Student: The target is a GDYXXLXY domain-containing protein from an unclassified Hyphomicrobium, possibly just one domain of it: MTGGVRSSMWRALAVVAGVQSLVIGWMVWDRVSLLANGREIKAAVVPVDPRDIFRGDYVTLGYGFTSGADIALPEGARTGDTVYALLKEQGPSDWTLAGVTAEQPETQGSGEVVLKAIVDRAWRGQASPQPTVGRLRFGIERFYVPQGQGRVLEKQVLEKRIVAVLAVGRDGKVALKGLEADGQRIAEEPLL

The starting design is a 64-residue minibinder: EALEAFKAFMEAFDRLAERYYQRMKRRYGPEDEETRRQAEGFKRLWESTRALNSLLYEALKAEE

Here is the predicted structure of the unmutated complex.
């Protein structure tokens, strides 16, 4: 009698542990798969405030589609919402924001890419009529450097035209793979 | 033999989970409230999973 109850309890605990381990494993695999198998695109890094470029253990990266003026958002967008940014290629490594939607849009060929983003801030714009506008964060705005390598990378970012190499999944998830200068990879993101 | 494999799995799992956790914390910055909430949720899931696996390991070890 008591043995049966205890065995059932241990079986239930094993199932819970197994499911939880699989969820965590799937999350890790999702990240690794994105970096290894995602669509590779290159995006030019735009100038940011020189004092904000290097912050001790990371370099801040700006992009044409993440910097500048307020971005038009879907009506009702709030901080923390997931949205999709449609980018169009205007030239080599030159991706510009074509629009932001609440649901993932279809792309019209290799000259377009969709990046999943989180609404960082949202408010009513000052134009008439007052649209919803805001800022987005994509998760590619920071590149963490190995300890002791910050000065070298900072100098290269300040002195050279830097291109970020991005991996993009079919669901729009994006990760930073590395940085290039003059067509040469100068920094690489480890898979794990 | 199976017990040793389970222990090796637990150790590898913890290493992978910690590396993922540290990258999750860094993605949007430590001051971002949503990132902090998500990272704390993951950490609690990871700690719960580690505790359960440790409990199961000890139960199996005691029966060997």
């Amino acid at each position: 009698m008591t043995g049966g109850v205890r065995s059932s309890m241990w079986r239930a605990l094993a199932v819970v542990a197994g499911v939880q381990s699989l969820v965590i494993g799937w999350m890790v695999w999702d990240r690794v798969s994105l970096l290894a198998n995602g669509r590779e695109i290159k995006a030019a890094v735009v100038p940011v405030d020189p004092r904000d470029i290097f912050r001790g253990d990371y370099v801040t990266l700006g992009y044409g589609f993440t910097s500048g003026a307020d971005i038009a958002l879907p009506e009702g967008a709030r901080t923390g919402d997931t949205v999709y940014a449609l980018l169009k290629e205007q030239g080599p490594s030159d991706w510009t924001l074509a629009g932001v939607t609440a649901e993932q849009p279809e792309t019209q060929g290799s000259g377009e890419v969709v990046l999943k983003a989180i609404v960082d801030r949202a408010w009513r714009g000052q134009a008439s009529p007052q649209p919803t506008v805001g800022r987005l964060r994509f998760g590619i705005e920071r590149f963490y450097v190995p300890q002791g390598q910050g000065r070298v990378l900072e100098k290269q970012v300040l002195e050279k035209r830097i291109v970020a190499v991005l991996a993009v999944g079919r669901d729009g998830k994006v990760a930073l793979k590395g940085l290039e200068a003059d067509g040469q990879r100068i920094a690489e993101e480890p898979l794990l | 033999e199976a017990l040793e494999a389970f222990k090796a799995f637990m150790e590898a799992f913890d290493r992978l989970a910690e590396r993922y956790y540290q990258r999750m914390k860094r993605r949007y910055g430590p001051e971002d409230e949503e990132t902090r909430r998500q990272a704390e949720g993951f950490k609690r899931l990871w700690e719960s999973t580690r505790a359960l696996n440790s409990l199961l390991y000890e139960a199996l070890k005691a029966e060997e």

Where do they meet?

Tutor: The binder's two helices lie along a largely hydrophobic target helix, from Trp10 to Leu35. Its connecting loop reaches the target's Ile118 and the stretch from Arg137 to Tyr144. All structures and binding effects here are computed, not measured. Each mutant is compared with the template, the best design so far.

Student: What happens with the binder's phenylalanine 9 to leucine and leucine 45 to tryptophan?

Tutor: Phe9 grazes the target's Ser21, and Leu45 rests against its Gln20 and Ile24. Predicted affinity is much lower. No reliable binding mode emerges, and neither edit can be singled out.

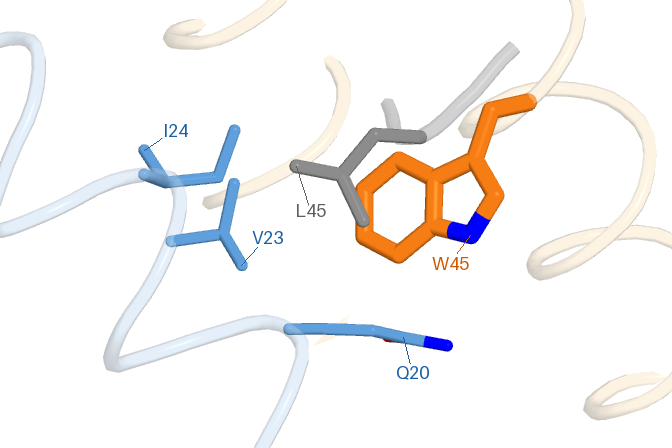
Leucine 45 to tryptophan near Gln20, Val23 and Ile24, with the old side chain gray, the new orange and target residues blue. Throughout, dashed lines are the polar contacts of just the one model drawn; the description keeps to bonds found in a majority of the models.

Student: And phenylalanine 42 to tryptophan with asparagine 53 to glutamine?

Tutor: Phe42 covers the target's Ile24 and Met27, while Asn53 hydrogen-bonds to its Ser21. The pair is predicted to be strongly deleterious, leaving the binder's placement uncertain. Either larger side chain might fit poorly.

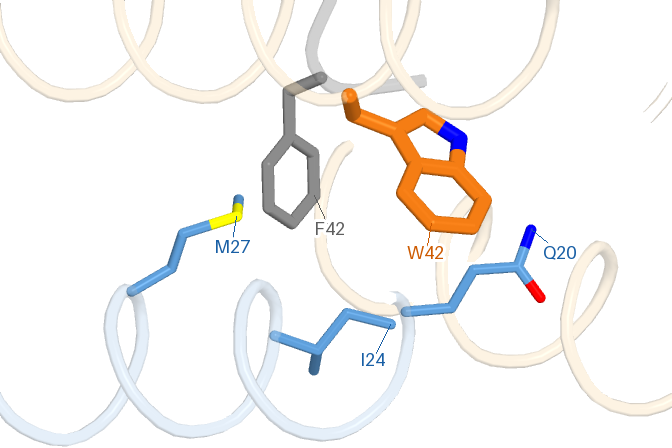
Phenylalanine 42 to tryptophan, with target Gln20, Ile24 and Met27.

Student: Serine 48 to lysine?

Tutor: Ser48 hydrogen-bonds to the target's Gln20. The modelled interface deteriorates sharply. Lysine only brushes Gln20, so its long chain probably cannot replace that short-range bond.

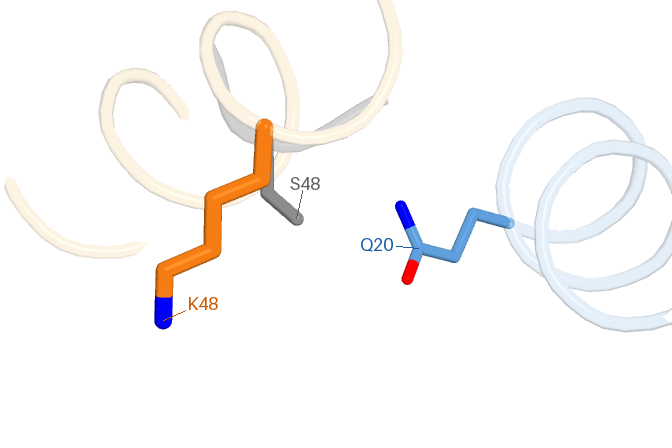
Serine 48 to lysine, beside target Gln20.

Student: What about phenylalanine 42 to methionine, alone?

Tutor: This replaces the ring over the target's Ile24 and Met27. Predicted affinity falls steeply, with no dependable pose. A flexible chain may be a poor substitute for a flat, rigid surface.

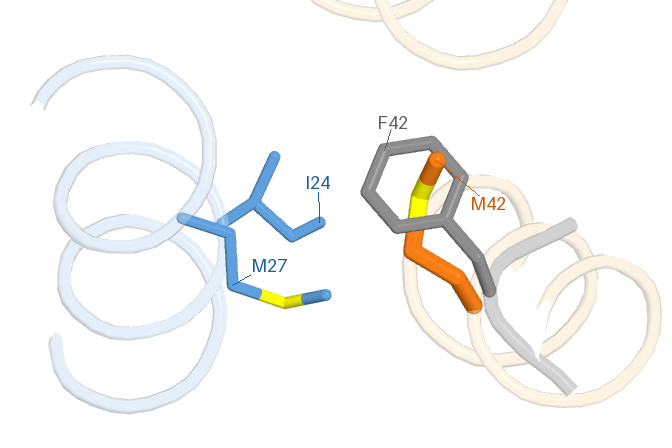
Phenylalanine 42 to methionine, with target Ile24 and Met27.

Student: Lysine 43 to alanine?

Tutor: Lys43 has no consistent target contact. The edit is predicted to be deleterious. Alanine makes none either, and the binder's Arg27 loses a hydrogen bond to the target's Phe138 backbone. Local contacts do not explain this.

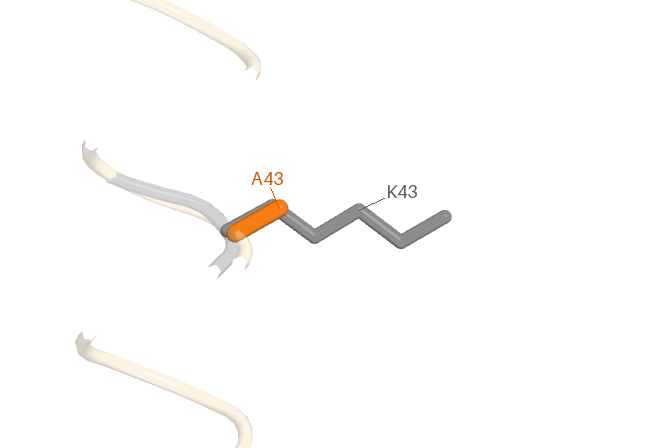
Lysine 43 to alanine, with no target residue close enough to draw.

Student: Aspartate 32 to asparagine plus serine 48 to alanine?

Tutor: Asp32 forms a salt bridge with the target's Arg137, and Ser48 bonds to its Gln20. Predicted affinity is far lower, and the pose is unresolved. Losing the charge, the hydroxyl or both could be responsible.

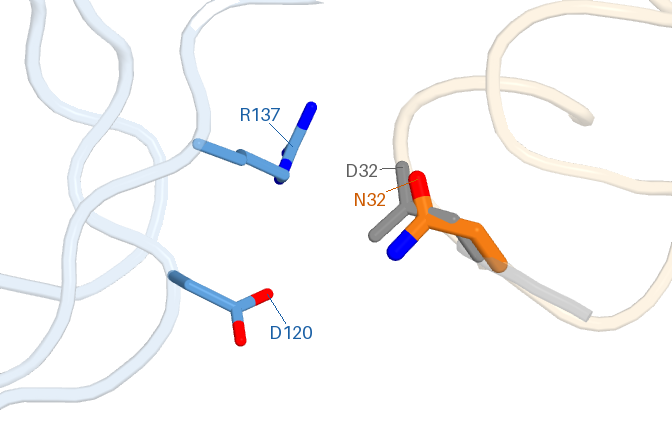
Aspartate 32 to asparagine, overlaid on the template's pose near target Asp120 and Arg137.

Student: How does phenylalanine 13 to leucine fare?

Tutor: Phe13 sits against the target's Ser21 and Ile24. The modelled interface deteriorates greatly. Leucine reaches both, but the binder shifts, and its Tyr20 leaves the target's Val28 and Arg31. The ring may help set the helix's position.

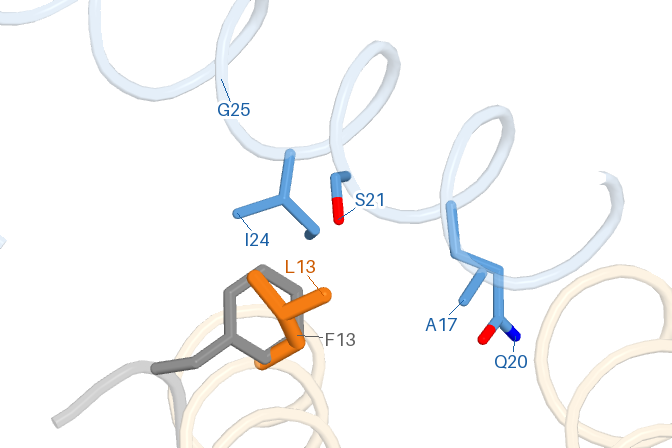
Phenylalanine 13 to leucine, among target Ala17, Gln20, Ser21, Ile24 and Gly25.

Student: Leucine 45 to tyrosine?

Tutor: Leu45 touches the target's Gln20 and Ile24. This edit is predicted to be highly deleterious. Tyrosine meets the target's Val23 instead and the pose moves, suggesting that a ring fits badly here.

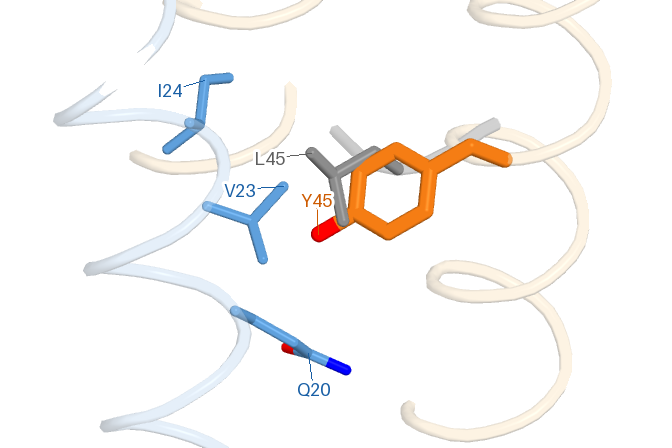
Leucine 45 to tyrosine, with target Gln20, Val23 and Ile24.

Student: Leucine 16 to phenylalanine with arginine 23 to glutamine?

Tutor: Leu16 contacts the target's Leu192. Arg23 pairs with its Glu189 but lies near its like-charged Arg31. Predicted affinity is lower. Phe16 keeps the Leu192 contact, and Gln23 hydrogen-bonds to Arg31. The lost salt bridge may outweigh any relief from repulsion, though the edits cannot be separated.

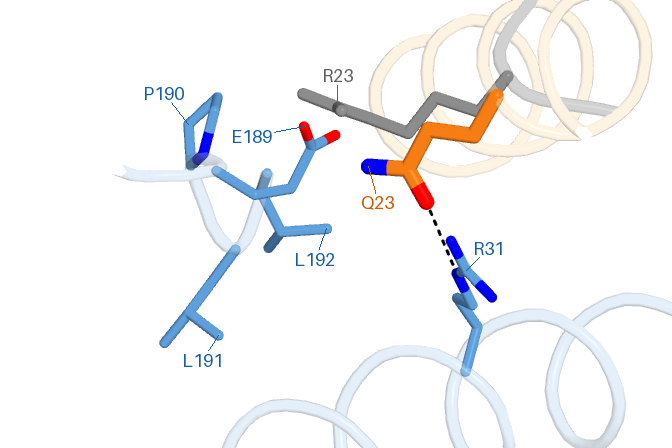
Arginine 23 to glutamine, with target Arg31 and Glu189 through Leu192.

Student: Phenylalanine 13 to methionine?

Tutor: That removes the ring beside the target's Ser21 and Ile24. Predicted affinity drops heavily, and no trustworthy arrangement appears. As with leucine, hydrophobicity alone seems insufficient.

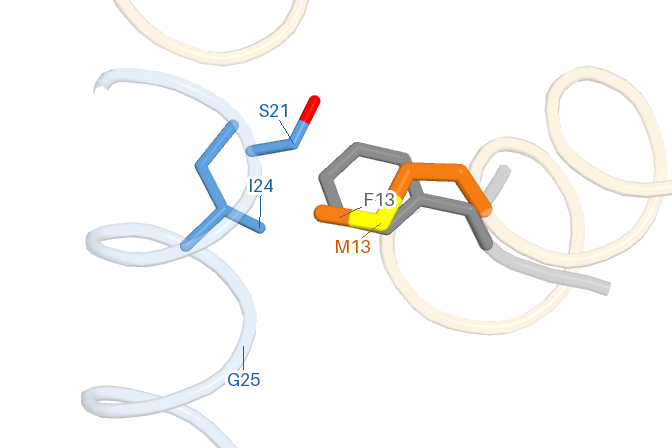
Phenylalanine 13 to methionine, with target Ser21, Ile24 and Gly25.

Student: And phenylalanine 13 to tyrosine?

Tutor: The ring against the target's Ser21 and Ile24 gains a hydroxyl. The modelled interface deteriorates severely. Tyrosine keeps those contacts and adds hydrogen bonds to the target backbone at Ser21 and Gly25, so contacts do not explain the loss. Perhaps the site suits phenylalanine's exact shape.

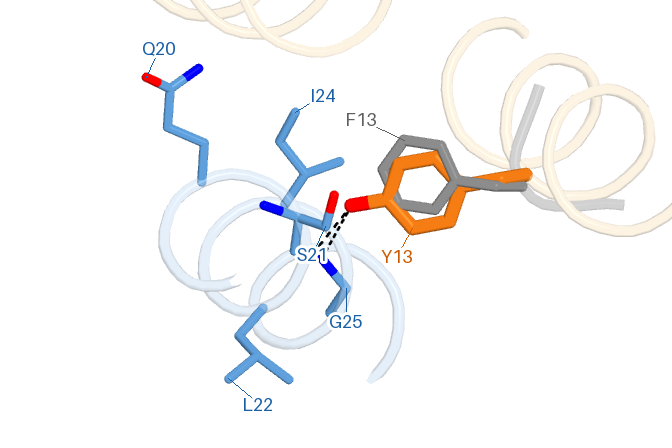
Phenylalanine 13 to tyrosine, with target Gln20, Ser21, Leu22, Ile24 and Gly25.

Student: Alanine 17 to tyrosine?

Tutor: Ala17 just reaches the target's Ile24. The edit is predicted to be very deleterious, with no convincing pose. There may be no room for a ring.

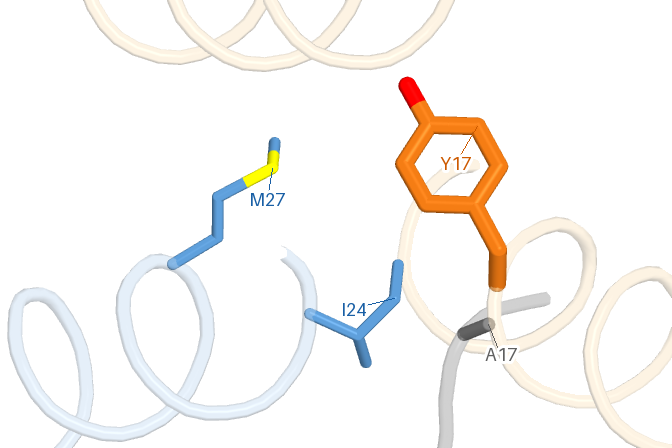
Alanine 17 to tyrosine, near target Ile24 and Met27.

Student: Leucine 45 to alanine with threonine 49 to serine?

Tutor: Leu45 lies against the target's Gln20 and Ile24. Thr49 touches its Gln20 and Ser21, hydrogen-bonding to the former. Predicted affinity is much lower. Ser49 bonds to both of those, but Ala45 hardly reaches Ile24. Lost nonpolar surface from either edit is a plausible cause.

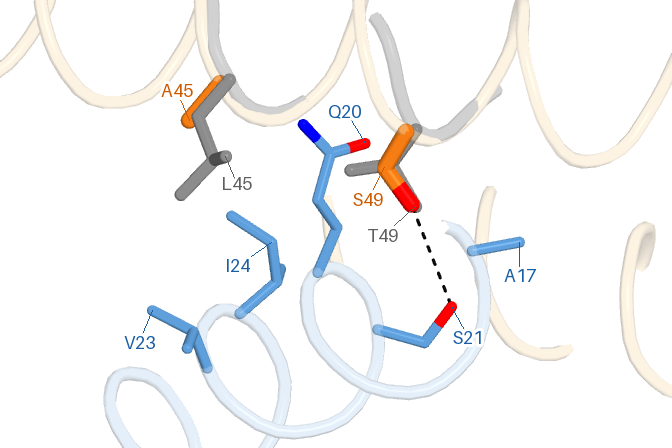
Threonine 49 to serine and leucine 45 to alanine, with target Ala17, Gln20, Ser21, Val23 and Ile24.

Student: Phenylalanine 9 to serine?

Tutor: Phe9 only skims the target's Ser21. The modelled interface deteriorates. Serine has no lasting target contact, but so little is lost that the ring may matter more for the binder's own fold.

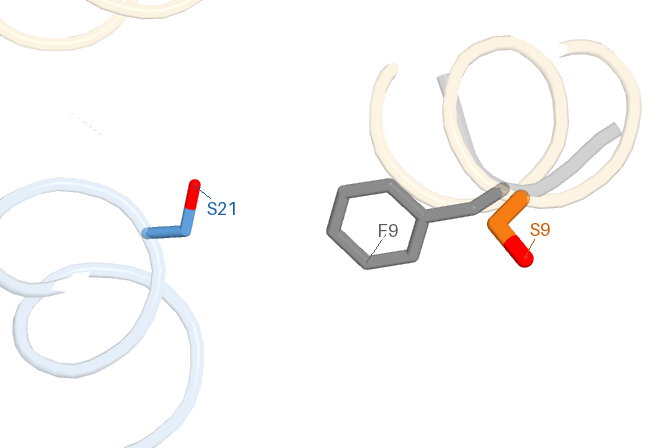
Phenylalanine 9 to serine, near target Ser21.

Student: Tyrosine 28 to arginine with phenylalanine 42 to leucine?

Tutor: Tyr28 nestles among the target's Ile118, Arg137, Phe138 and Gly139, while Phe42 covers its Ile24 and Met27. Predicted affinity plunges, and the pose is undetermined. The new arginine might repel Arg137, but losing the Phe42 ring could suffice, as it does with methionine.

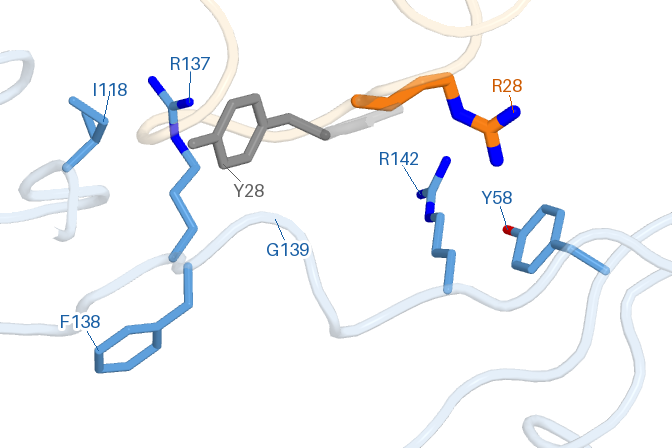
Tyrosine 28 to arginine, overlaid on the template's pose near target Tyr58, Ile118, Arg137, Phe138, Gly139 and Arg142.

Student: Leucine 52 to asparagine?

Tutor: Leu52 touches the target's Val16 and Ala17. The edit is predicted to be beneficial, and this mutant becomes the template. Asparagine contacts the target's Leu13 and Ala17 and hydrogen-bonds to Gln20, while the binder's Thr49 gives up its own bond to Gln20. The amide may be a better-placed partner for that glutamine.

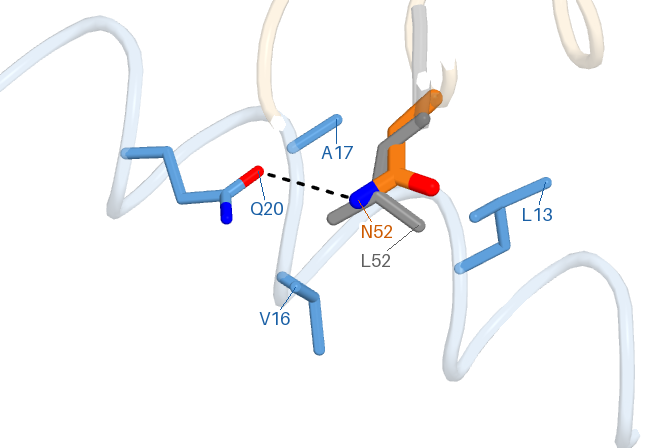
Leucine 52 to asparagine, with target Leu13, Val16, Ala17 and Gln20.

Student: Arginine 19 to tryptophan with asparagine 53 to histidine?

Tutor: Arg19 leans on the target's Leu192, and Asn53 bonds to its Ser21. The modelled interface improves, so both edits stay. Trp19 spreads across the target's Val28, Arg31, Val32, Leu35 and Leu192, and His53 keeps the Ser21 bond. The binder's Arg23 also no longer sits close to Arg31. Covering that mostly hydrophobic patch probably helps, though neither edit is isolated.

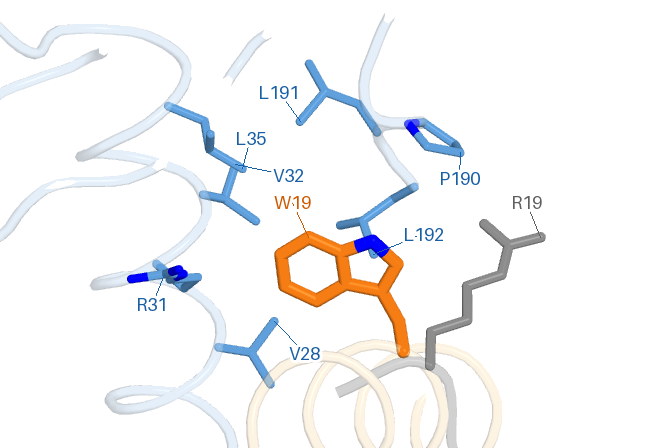
Arginine 19 to tryptophan, with target Val28, Arg31, Val32, Leu35 and Pro190 through Leu192.

Student: Which design is best overall?

Tutor: The one carrying Trp19, Asn52 and His53, with a confidently modelled interface and higher predicted affinity than the start: EALEAFKAFMEAFDRLAEWYYQRMKRRYGPEDEETRRQAEGFKRLWESTRANHSLLYEALKAEE

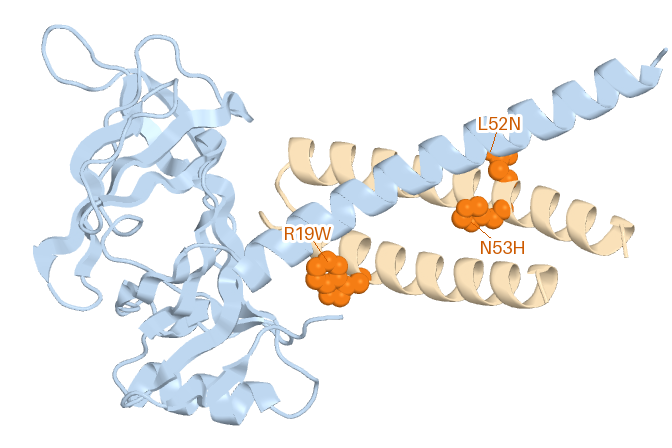
The final complex, with the target pale blue, the binder pale orange and side chains that differ from the start as orange spheres.

Student: So what does this target want from a binder?

Tutor: The predictions favor phenylalanines at binder positions 13 and 42 and leucine at 45, all around the target's Ile24, with a small residue at 17 and Phe9 retained. They favor short polar partners for the target's Gln20, namely Ser48 and Asn52, and a hydrogen-bonding side chain at 53 for its Ser21. Tryptophan at 19 appears to suit the patch between Val28 and Leu192.

The best design also keeps Tyr28 in the loop and salt bridges from Arg23, Glu31 and Asp32 to the target's Glu189, Arg142 and Arg137, though none is tested alone. The predictions argue against replacing Phe13 or Phe42, putting bulky rings at 17 or 45, placing lysine at 48, or trimming Lys43 to alanine.